Biochemist: The target is the protein known as Pathogenicity locus, with this sequence: MKDALLDLGYERVGDLRGADPEKMYADLCRQRKAAVDRCVLYVFRCAVYFASQTVHDPELLKWWRWKDKPAREASE

The binder is a nanobody, numbered sequentially along its chain, and it starts as: QVQLVESGGALVQPGGSLRLSCAASGFGDLILLVRWYRQAPGKEREWVAGMIIFIGLTSYEDSVKGRFTISRDDARNTVYLQMNSLKPEDTAVYYCNVLAVSSYWGQGTQVTVSS

In silico complex, binder last:
């Protein structure tokens, strides 16, 4: 189930640290040559936040909160 | 072909437990998020629980926190919803939703909590 990110070059959670969710989404759209559900971008933002912080705001662990928030804005 | 099959819905008494299953096939390695929704008669479908598969992060709607648990079995490509301390207001059709590059829905499984 976790192999979807392997096509983007991520093998484990730690590989997401410092990643750019906007670029990840754009790269996925390019690889699939098709429209990708925008919720995928929100999941990427949430996942990068999760991997990049040691302490988390519980509200920011909710993928739907990332509709309007880039990962950079949510932490540093 | 992509296929989602829910199972485990039943009639149970208040305070009882059920485990729902969502078996996914044809997705390969594209699954990013698995969600459970429910819809009671005459109501809108509402989100219940979710898991971001790659990081294993779970989330729950407030009314089910502490009673419902989402889990996975990667070998069987299956996600579970363990429902404990069931209440009449949990009565609904429960739907599995998978987010890959698109969103896919199962057919639903009926849960009825009644005396």
């Amino acid at each position: 189930m976790k192999d979807a990110l392997l096509d983007l070059g991520y093998e484990r959670v730690g590989d997401l640290r410092g990643a750019d969710p906007e670029k990840m989404y754009a790269d996925l759209c390019r690889q699939r040559k098709a429209a990708v559900d925008r919720c995928v971008l929100y999941v990427f933002r949430c996942a990068v936040y999760f991997a990049s912080q040691t302490v988390h705001d519980p509200e920011l662990l909710k993928w739907w909160r990332w509709k309007d928030k880039p990962a950079r804005e949510a932490s540093e | 072909q992509v296929q989602l099959v829910e199972s485990g819905g039943a009639l149970v008494q208040p305070g009882g437990s059920l485990r729902l299953s969502c078996a996914a096939s044809g997705f390969g390695d594209l699954i990013l998020l698995v969600r459970w929704y429910r819809q009671a008669p005459g109501k809108e479908r509402e989100w219940v629980a979710g898991m971001i598969i790659f990081i294993g992060l779970t989330s729950y709607e407030d009314s089910v926190k502490g009673r419902f648990t989402i889990s996975r079995d990667d070998a069987r490509n299956t996600v579970y919803l363990q429902m404990n301390s069931l209440k009449p207001e949990d009565t609904a059709v429960y739907y599995c939703n998978v987010l890959a590059v698109s969103s896919y829905w199962g057919q639903g499984t009926q849960v009825t909590v009644s005396s």

Structural biologist: All the structures and effects discussed here are computed predictions, with no experimental measurement behind them.

Biochemist: What happens with serine in place of the binder's Ala100?

Structural biologist: The modelled interaction gets stronger, and this variant becomes the incumbent, the design on which further changes are made. Position 100 lies in CDR3, where alanine and serine both just graze the target's Val40. Serine adds a hydroxyl while staying small, but no new contact explains the gain.

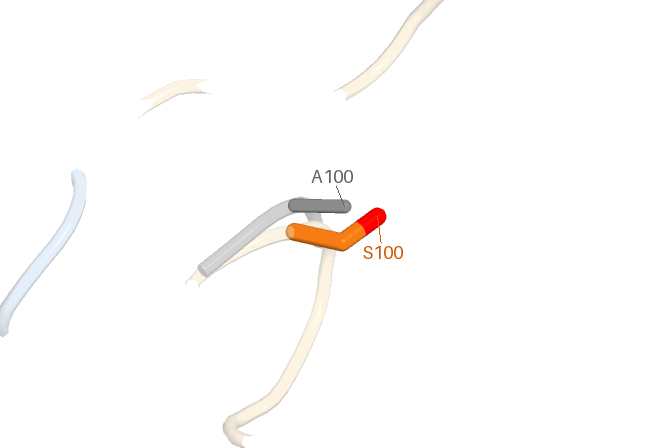
Serine (orange) in place of Ala100 (gray), with no target residue, otherwise drawn in blue, near enough to appear. These views use one predicted model apiece and draw its polar contacts as dashes; the text goes by what most predictions agree on, which may be fewer bonds.

Biochemist: How about asparagine in place of Leu57, glutamine in place of Ser59 and threonine in place of Leu99?

Structural biologist: Predicted binding is much weaker. In CDR3, Leu99 rests against the target's Asp37, Cys39 and Val40, whereas the shorter threonine hardly reaches the latter two. In CDR2, Asn57 trades packing against the target's Phe50 and Leu61 for a hydrogen bond to the Leu61 backbone, and Gln59 settles against the target's Trp64. Losing two hydrophobic side chains probably outweighs the new contacts.

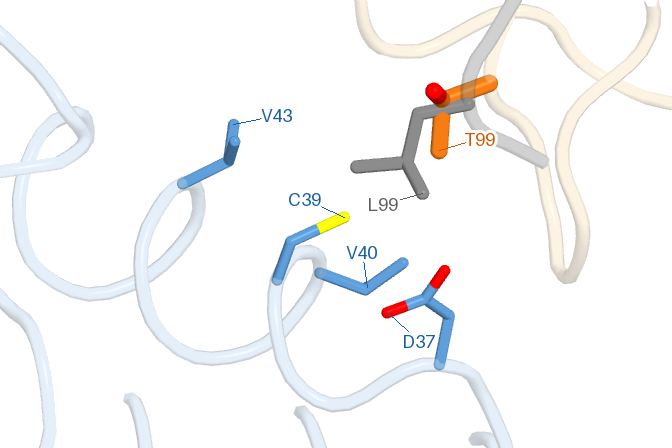
Threonine in place of Leu99, beside the target's Asp37, Cys39, Val40 and Val43.

Biochemist: And leucine in place of Phe54?

Structural biologist: That weakens the modelled interaction sharply. The CDR2 phenylalanine spans the target's Leu5, Tyr10, Glu11, Arg12 and Leu16, and leucine keeps only Leu5 and Leu16. The binder's Val79 also loses the target's Met1. In this setting, leucine seems too small to fill the space the ring occupies.

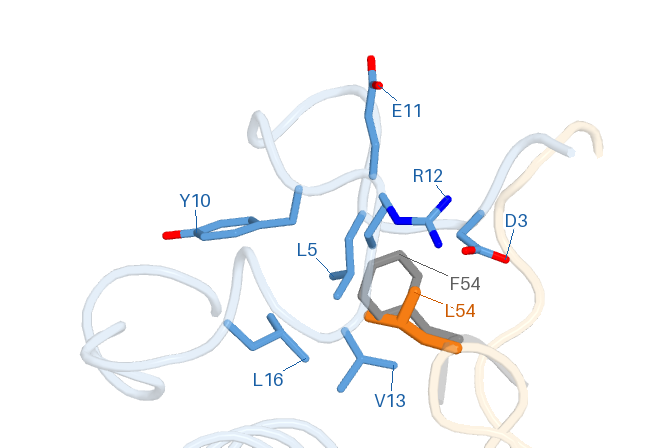
Leucine in place of Phe54, among target residues including Leu5, Tyr10, Arg12 and Leu16.

Biochemist: What about isoleucine in place of Asp29, phenylalanine in place of Leu32 and alanine in place of Arg35, all in CDR1?

Structural biologist: The predicted interaction is weaker. Ile29 gives up aspartate's salt bridge to the target's Arg32 and its backbone hydrogen bond with Ala4, though it also removes a like charge near the target's Asp7. Ala35 loses arginine's contact with the target's Trp63. Phe32 keeps the target's Val40 and Phe44 and adds Ala4 and Leu28, apparently without making up for those losses.

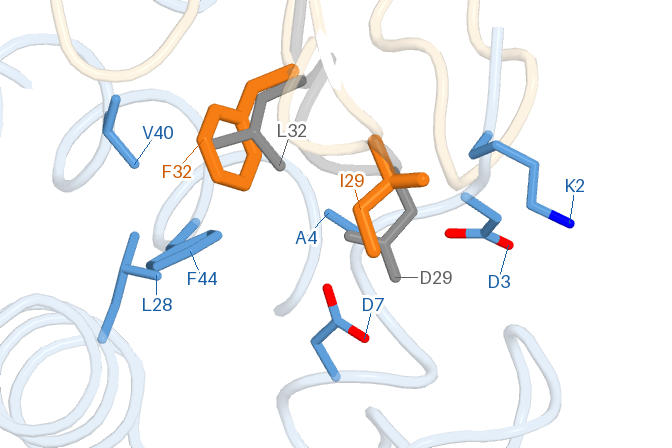
Phenylalanine in place of Leu32 and isoleucine in place of Asp29, near the target's Lys2, Ala4, Leu28, Val40 and Phe44.

Biochemist: Suppose the binder has aspartate in place of Leu30 and isoleucine in place of Leu33.

Structural biologist: The modelled interaction becomes far weaker, and the variant cannot be placed reliably on the target. In the incumbent's CDR1, Leu30 leans on the target's Arg32, and Leu33 on its Val43 and Trp63. A new charge or a side chain that branches closer to the backbone could upset that fit, but neither change is isolated.

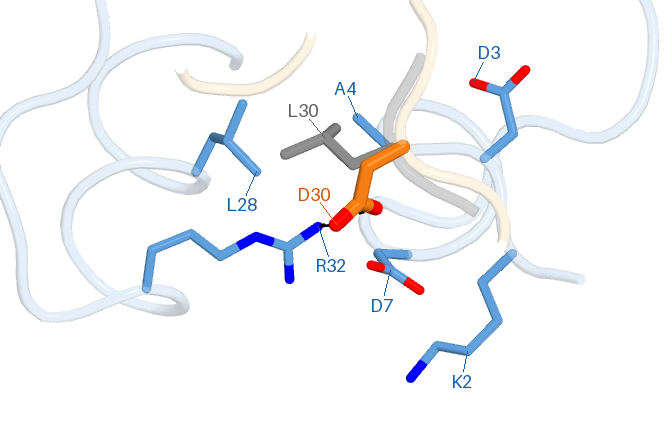
Aspartate in place of Leu30, with target residues including Asp3, Asp7 and Arg32.

Biochemist: What do isoleucine in place of Leu30 and arginine in place of Ser102 do?

Structural biologist: They make predicted binding weaker. The side chain at 30 switches from the target's Arg32 to its Ala4. In CDR3, Arg102 only brushes the target's Asp37, as serine does, so the added charge earns no salt bridge. Either change could be responsible.

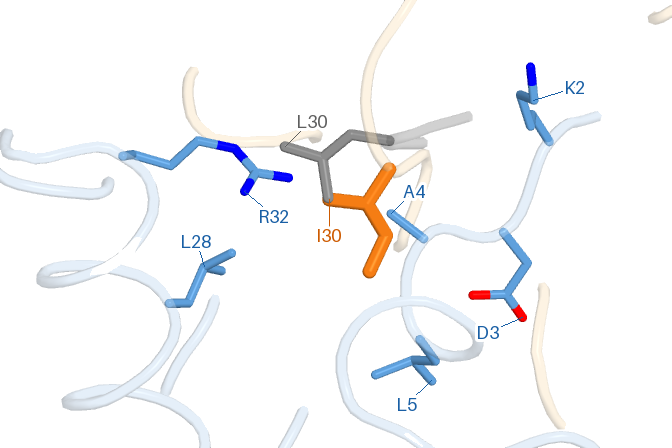
Isoleucine in place of Leu30, near the target's Ala4, Leu28 and Arg32.

Biochemist: And proline in place of Leu30, leucine in place of Phe54 and leucine in place of Val101?

Structural biologist: The modelled interaction strengthens, and all three join Ser100 in the incumbent. Pro30 leaves the target's Arg32 for Ala4 and Asp7. Leu101 retains valine's contacts with the target's Arg32 and Val36 and the backbone hydrogen bond with Asp37, and its extra length reaches the target's Leu28. Leu54 now sits against the target's Ala4, Leu5, Leu8 and Phe44, a nonpolar patch well suited to leucine. Since Leu54 alone is very unfavorable, its new seat probably depends on one or both of the accompanying changes.

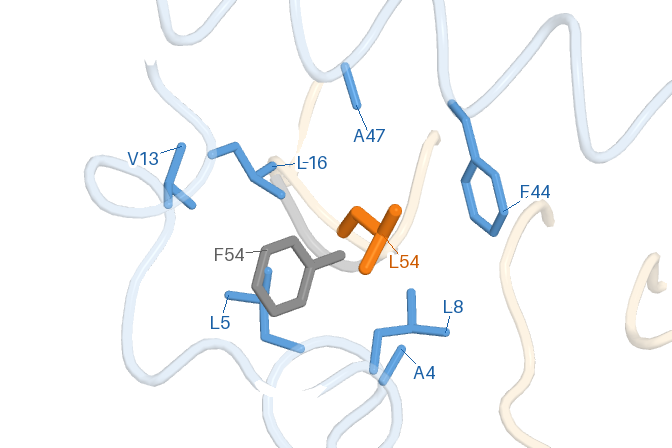
Leucine in place of Phe54, with target residues including Ala4, Leu5, Leu8 and Phe44.

Biochemist: How does a variant fare with glutamate in place of Gly28 and tyrosine in place of Ser100?

Structural biologist: Its predicted interaction is much weaker. Glutamate in CDR1 loses glycine's faint contact with the target's Lys2, while tyrosine, for all its bulk, still only skims the target's Val40. The binder's Asn77 also comes off the target's Met1. These modest differences hardly explain so large a drop; the loops may need small residues here to keep their shape.

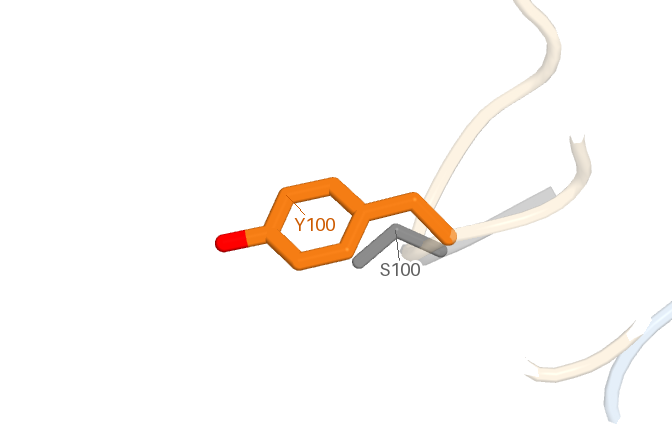
Tyrosine in place of Ser100, with no target residue close enough to show.

Biochemist: What about arginine in place of Ser103?

Structural biologist: Modelled binding is essentially unchanged, so the incumbent keeps its serine. Where that CDR3 serine scarcely meets the target's Asp37, arginine lies against it and forms a salt bridge. The attraction may be offset by the cost of stripping water from the charges and ordering a long side chain.

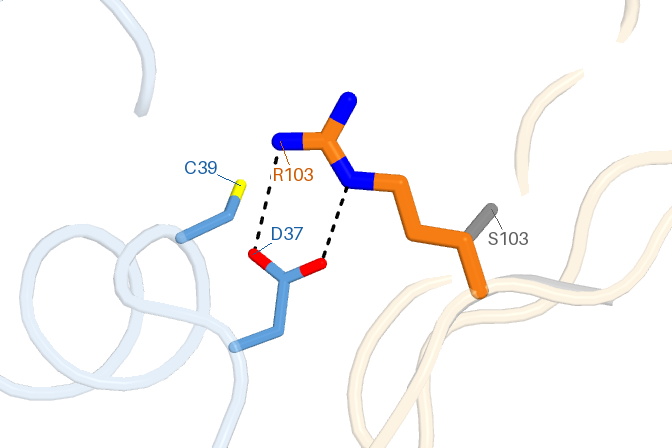
Arginine in place of Ser103, beside the target's Asp37 and Cys39.

Biochemist: And methionine in place of Ile31, with lysine in place of Leu33?

Structural biologist: The interaction is predicted to be far weaker, with no dependable bound arrangement. In the incumbent, these CDR1 residues both make nonpolar contacts: Ile31 with the target's Met1, and Leu33 with its Val43 and Trp63. A lysine charge against that surface is a plausible cause, although methionine may contribute.

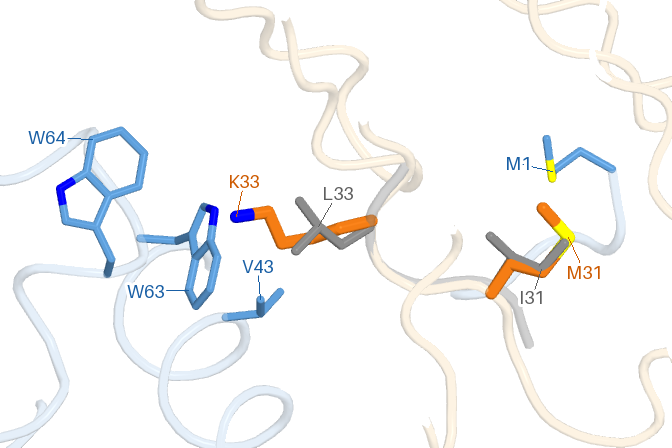
Lysine in place of Leu33 and methionine in place of Ile31, overlaid on the incumbent's pose near the target's Met1, Val43, Trp63 and Trp64.

Biochemist: What does glutamate in place of Pro30 do?

Structural biologist: It greatly weakens the modelled interaction. Proline touches the target's Ala4 and Asp7; glutamate lies along Met1, Lys2, Ala4 and Leu5 and hydrogen bonds to the Leu5 backbone. However, the binder's Ile53 loses the target's Met1, and Leu54 loses the target's Ala4 and Leu8. The local gains seem to come at the expense of CDR2 packing.

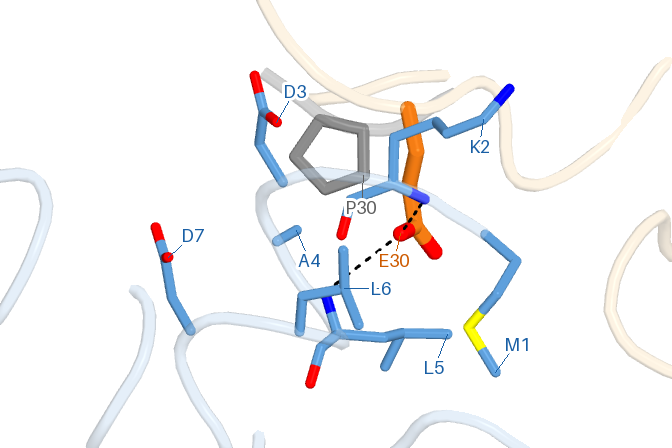
Glutamate in place of Pro30, alongside the target's Met1 through Asp7.

Biochemist: Take tyrosine in place of Leu32, isoleucine in place of Leu33 and lysine in place of Leu57. What follows?

Structural biologist: Much weaker predicted binding, and a placement too uncertain to read contacts from. All three leucines cover hydrophobic target residues: Val40 and Phe44 for Leu32, Val43 and Trp63 for Leu33, and Leu61 for Leu57. A hydroxyl or a charge may suit those surfaces poorly. The two earlier variants that replace Leu33 also lack a reliable placement, which implicates that residue, though each has other changes too.

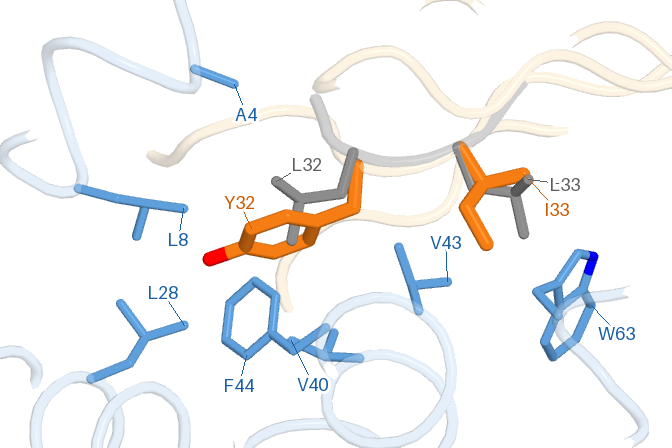
Tyrosine in place of Leu32 and isoleucine in place of Leu33, overlaid on the incumbent's pose near the target's Val40, Val43, Phe44 and Trp63.

Biochemist: How about phenylalanine in place of Leu54, valine in place of Ile55 and arginine in place of Ser102?

Structural biologist: The modelled interaction weakens. Phe54 returns to the target's Tyr10, Glu11, Arg12 and Leu16, abandoning Ala4, Leu8 and Phe44, and the binder's Pro30 loses the target's Asp7. Val55 keeps isoleucine's target partners, Val13, Ala47 and Phe50, while Arg102 stays at the fringe of the target's Asp37. Leucine may now fit position 54 better, but the three effects cannot be separated.

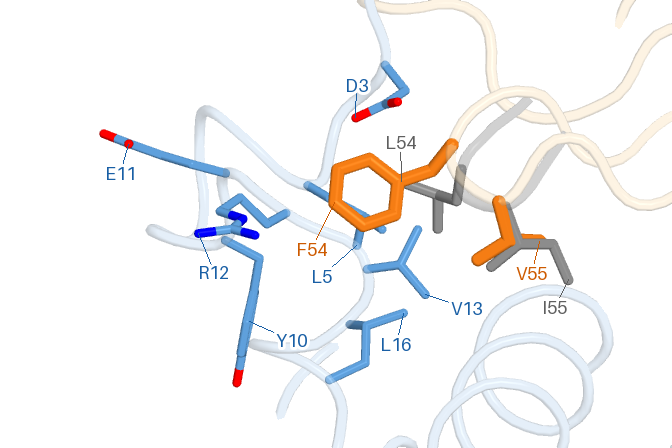
Phenylalanine in place of Leu54 and valine in place of Ile55, near the target's Leu5, Tyr10, Arg12, Val13 and Leu16.

Biochemist: And valine in place of Gly28, with glycine in place of Ser100?

Structural biologist: Predicted binding turns far weaker, and no trustworthy complex emerges. Gly28 and Ser100 make only glancing contacts, with the target's Lys2 and Val40 respectively, so lost packing explains little. Valine restricts a backbone and glycine loosens one, so altered loop shape is a possible reason.

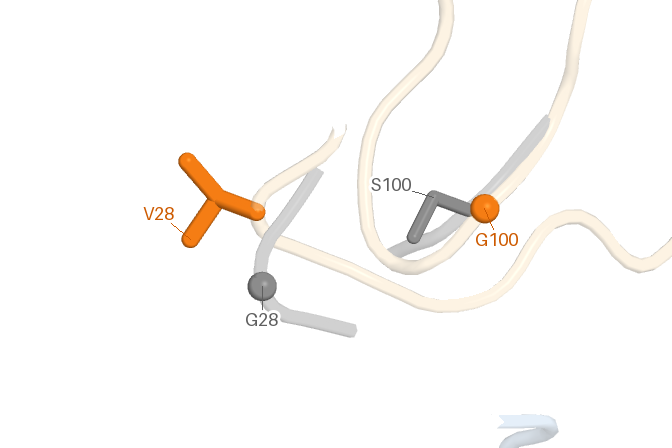
Valine in place of Gly28 and glycine in place of Ser100, with no target residue within drawing range.

Biochemist: What comes of phenylalanine in place of Leu54, leucine in place of Ile55 and arginine in place of Ser102?

Structural biologist: A weaker modelled interaction. Leu55 still meets the target's Val13, Ala47 and Phe50, and Arg102 gains no contact. Phe54 again shifts toward the target's Arg12 and Leu16, while the target's Asp7 and Phe44 lose the binder's Pro30 and Leu32 respectively. The ring may be disturbing CDR1, though Arg102 also recurs in variants that lose ground.

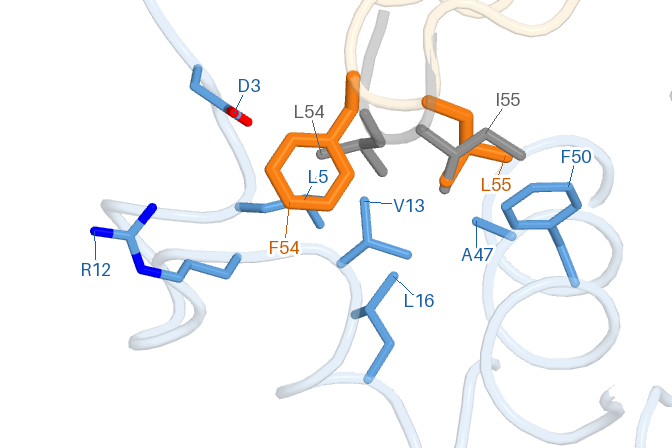
Phenylalanine in place of Leu54 and leucine in place of Ile55, near the target's Arg12, Val13, Leu16, Ala47 and Phe50.

Biochemist: And tyrosine in place of Leu54, by itself?

Structural biologist: The predicted interaction gets much weaker. Tyrosine hydrogen bonds to the target backbone at Tyr10 and Arg12, but gives up leucine's contacts with Ala4, Leu8 and Phe44. The binder's Pro30 once more loses the target's Asp7. This single change suggests that leucine's nonpolar fit is worth more here than the added hydrogen bonds.

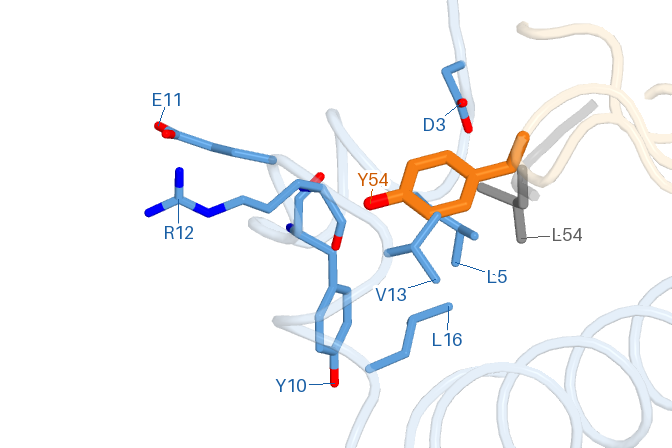
Tyrosine in place of Leu54, among target residues including Leu5, Tyr10, Arg12 and Leu16.

Biochemist: What about tyrosine in place of Leu57 and aspartate in place of Ser59?

Structural biologist: The modelled interaction is stronger, and both changes pass into the incumbent. Tyr57 lies against the target's Leu61, as leucine does, and neither residue at 59 holds a lasting contact. The binder's Leu33 even loses the target's Val43, and its Arg35 loses the target's Trp63. A broader ring or a more favorable charge might help, but the contacts do not account for the gain.

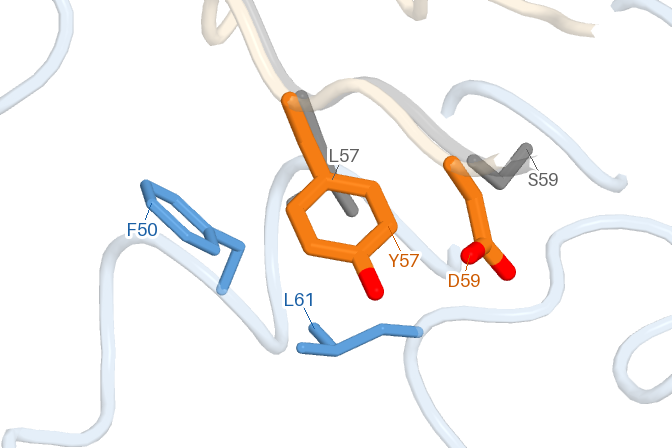
Tyrosine in place of Leu57 and aspartate in place of Ser59, with the target's Phe50 and Leu61.

Biochemist: And proline in place of Leu101?

Structural biologist: That leaves predicted binding far weaker. Proline preserves the packing against the target's Leu28, Arg32 and Val36, but the backbone hydrogen bond with Asp37 disappears. That is the likely cause: valine and leucine both make the bond, and proline has no amide hydrogen to donate. A new salt bridge from the binder's Asp59 to the target's Lys62 does not compensate.

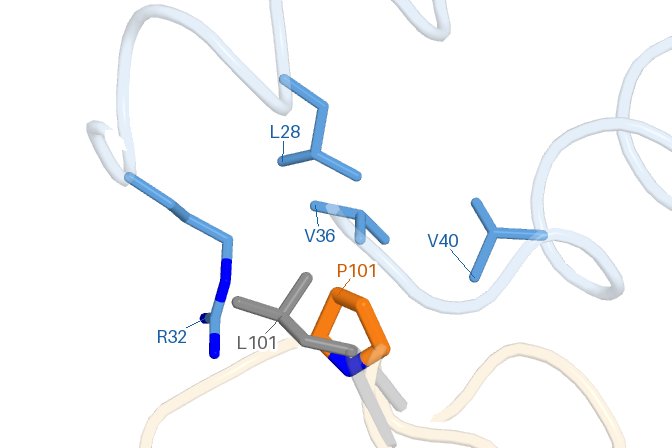
Proline in place of Leu101, beside the target's Leu28, Arg32, Val36 and Val40.

Biochemist: Which design comes out best overall?

Structural biologist: The incumbent carrying Pro30, Leu54, Tyr57, Asp59, Ser100 and Leu101. Its interface is confidently predicted, and its modelled interaction is far stronger than the starting design's. Its sequence is: QVQLVESGGALVQPGGSLRLSCAASGFGDPILLVRWYRQAPGKEREWVAGMIILIGYTDYEDSVKGRFTISRDDARNTVYLQMNSLKPEDTAVYYCNVLSLSSYWGQGTQVTVSS

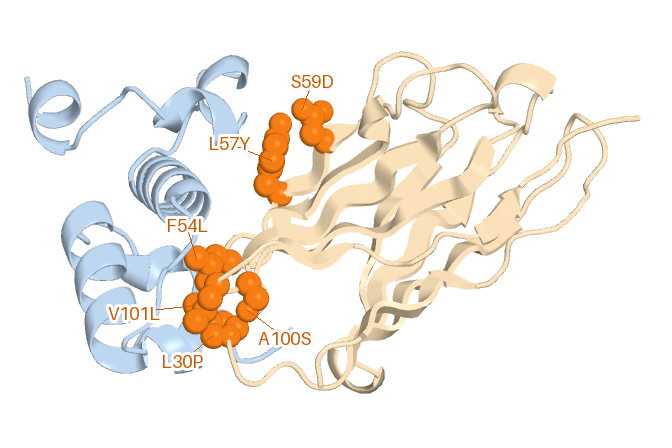
The whole final complex, with the target pale blue, the binder pale orange and side chains that differ from the start as orange spheres.

Biochemist: So what does this target want from a binder?

Structural biologist: The predictions favor hydrophobic side chains fitted against its helices. In CDR1, that means Leu32 on the target's Val40 and Phe44, and Leu33 on its Trp63. In CDR2, Leu54 covers the patch around the target's Leu5 and Leu8, and is favored in the company of Pro30 and Leu101. Ile55 meets the target's Val13, Ala47 and Phe50, while Tyr57, favored together with Asp59, meets its Leu61. In CDR3, Leu99 and Leu101 cover the region around the target's Val36 and Val40.

Two polar links appear worth keeping: the backbone hydrogen bond from position 101 to the target's Asp37 and, less certainly, the salt bridge from Asp29 to the target's Arg32. The predictions also favor glycine at binder position 28 and serine at 100. They argue against proline at 101, glutamate at 30, tyrosine at 54 and, on the evidence of combined changes, replacing Leu33 or Leu99. Extra hydrogen bonds are not expected to pay when they displace hydrophobic packing.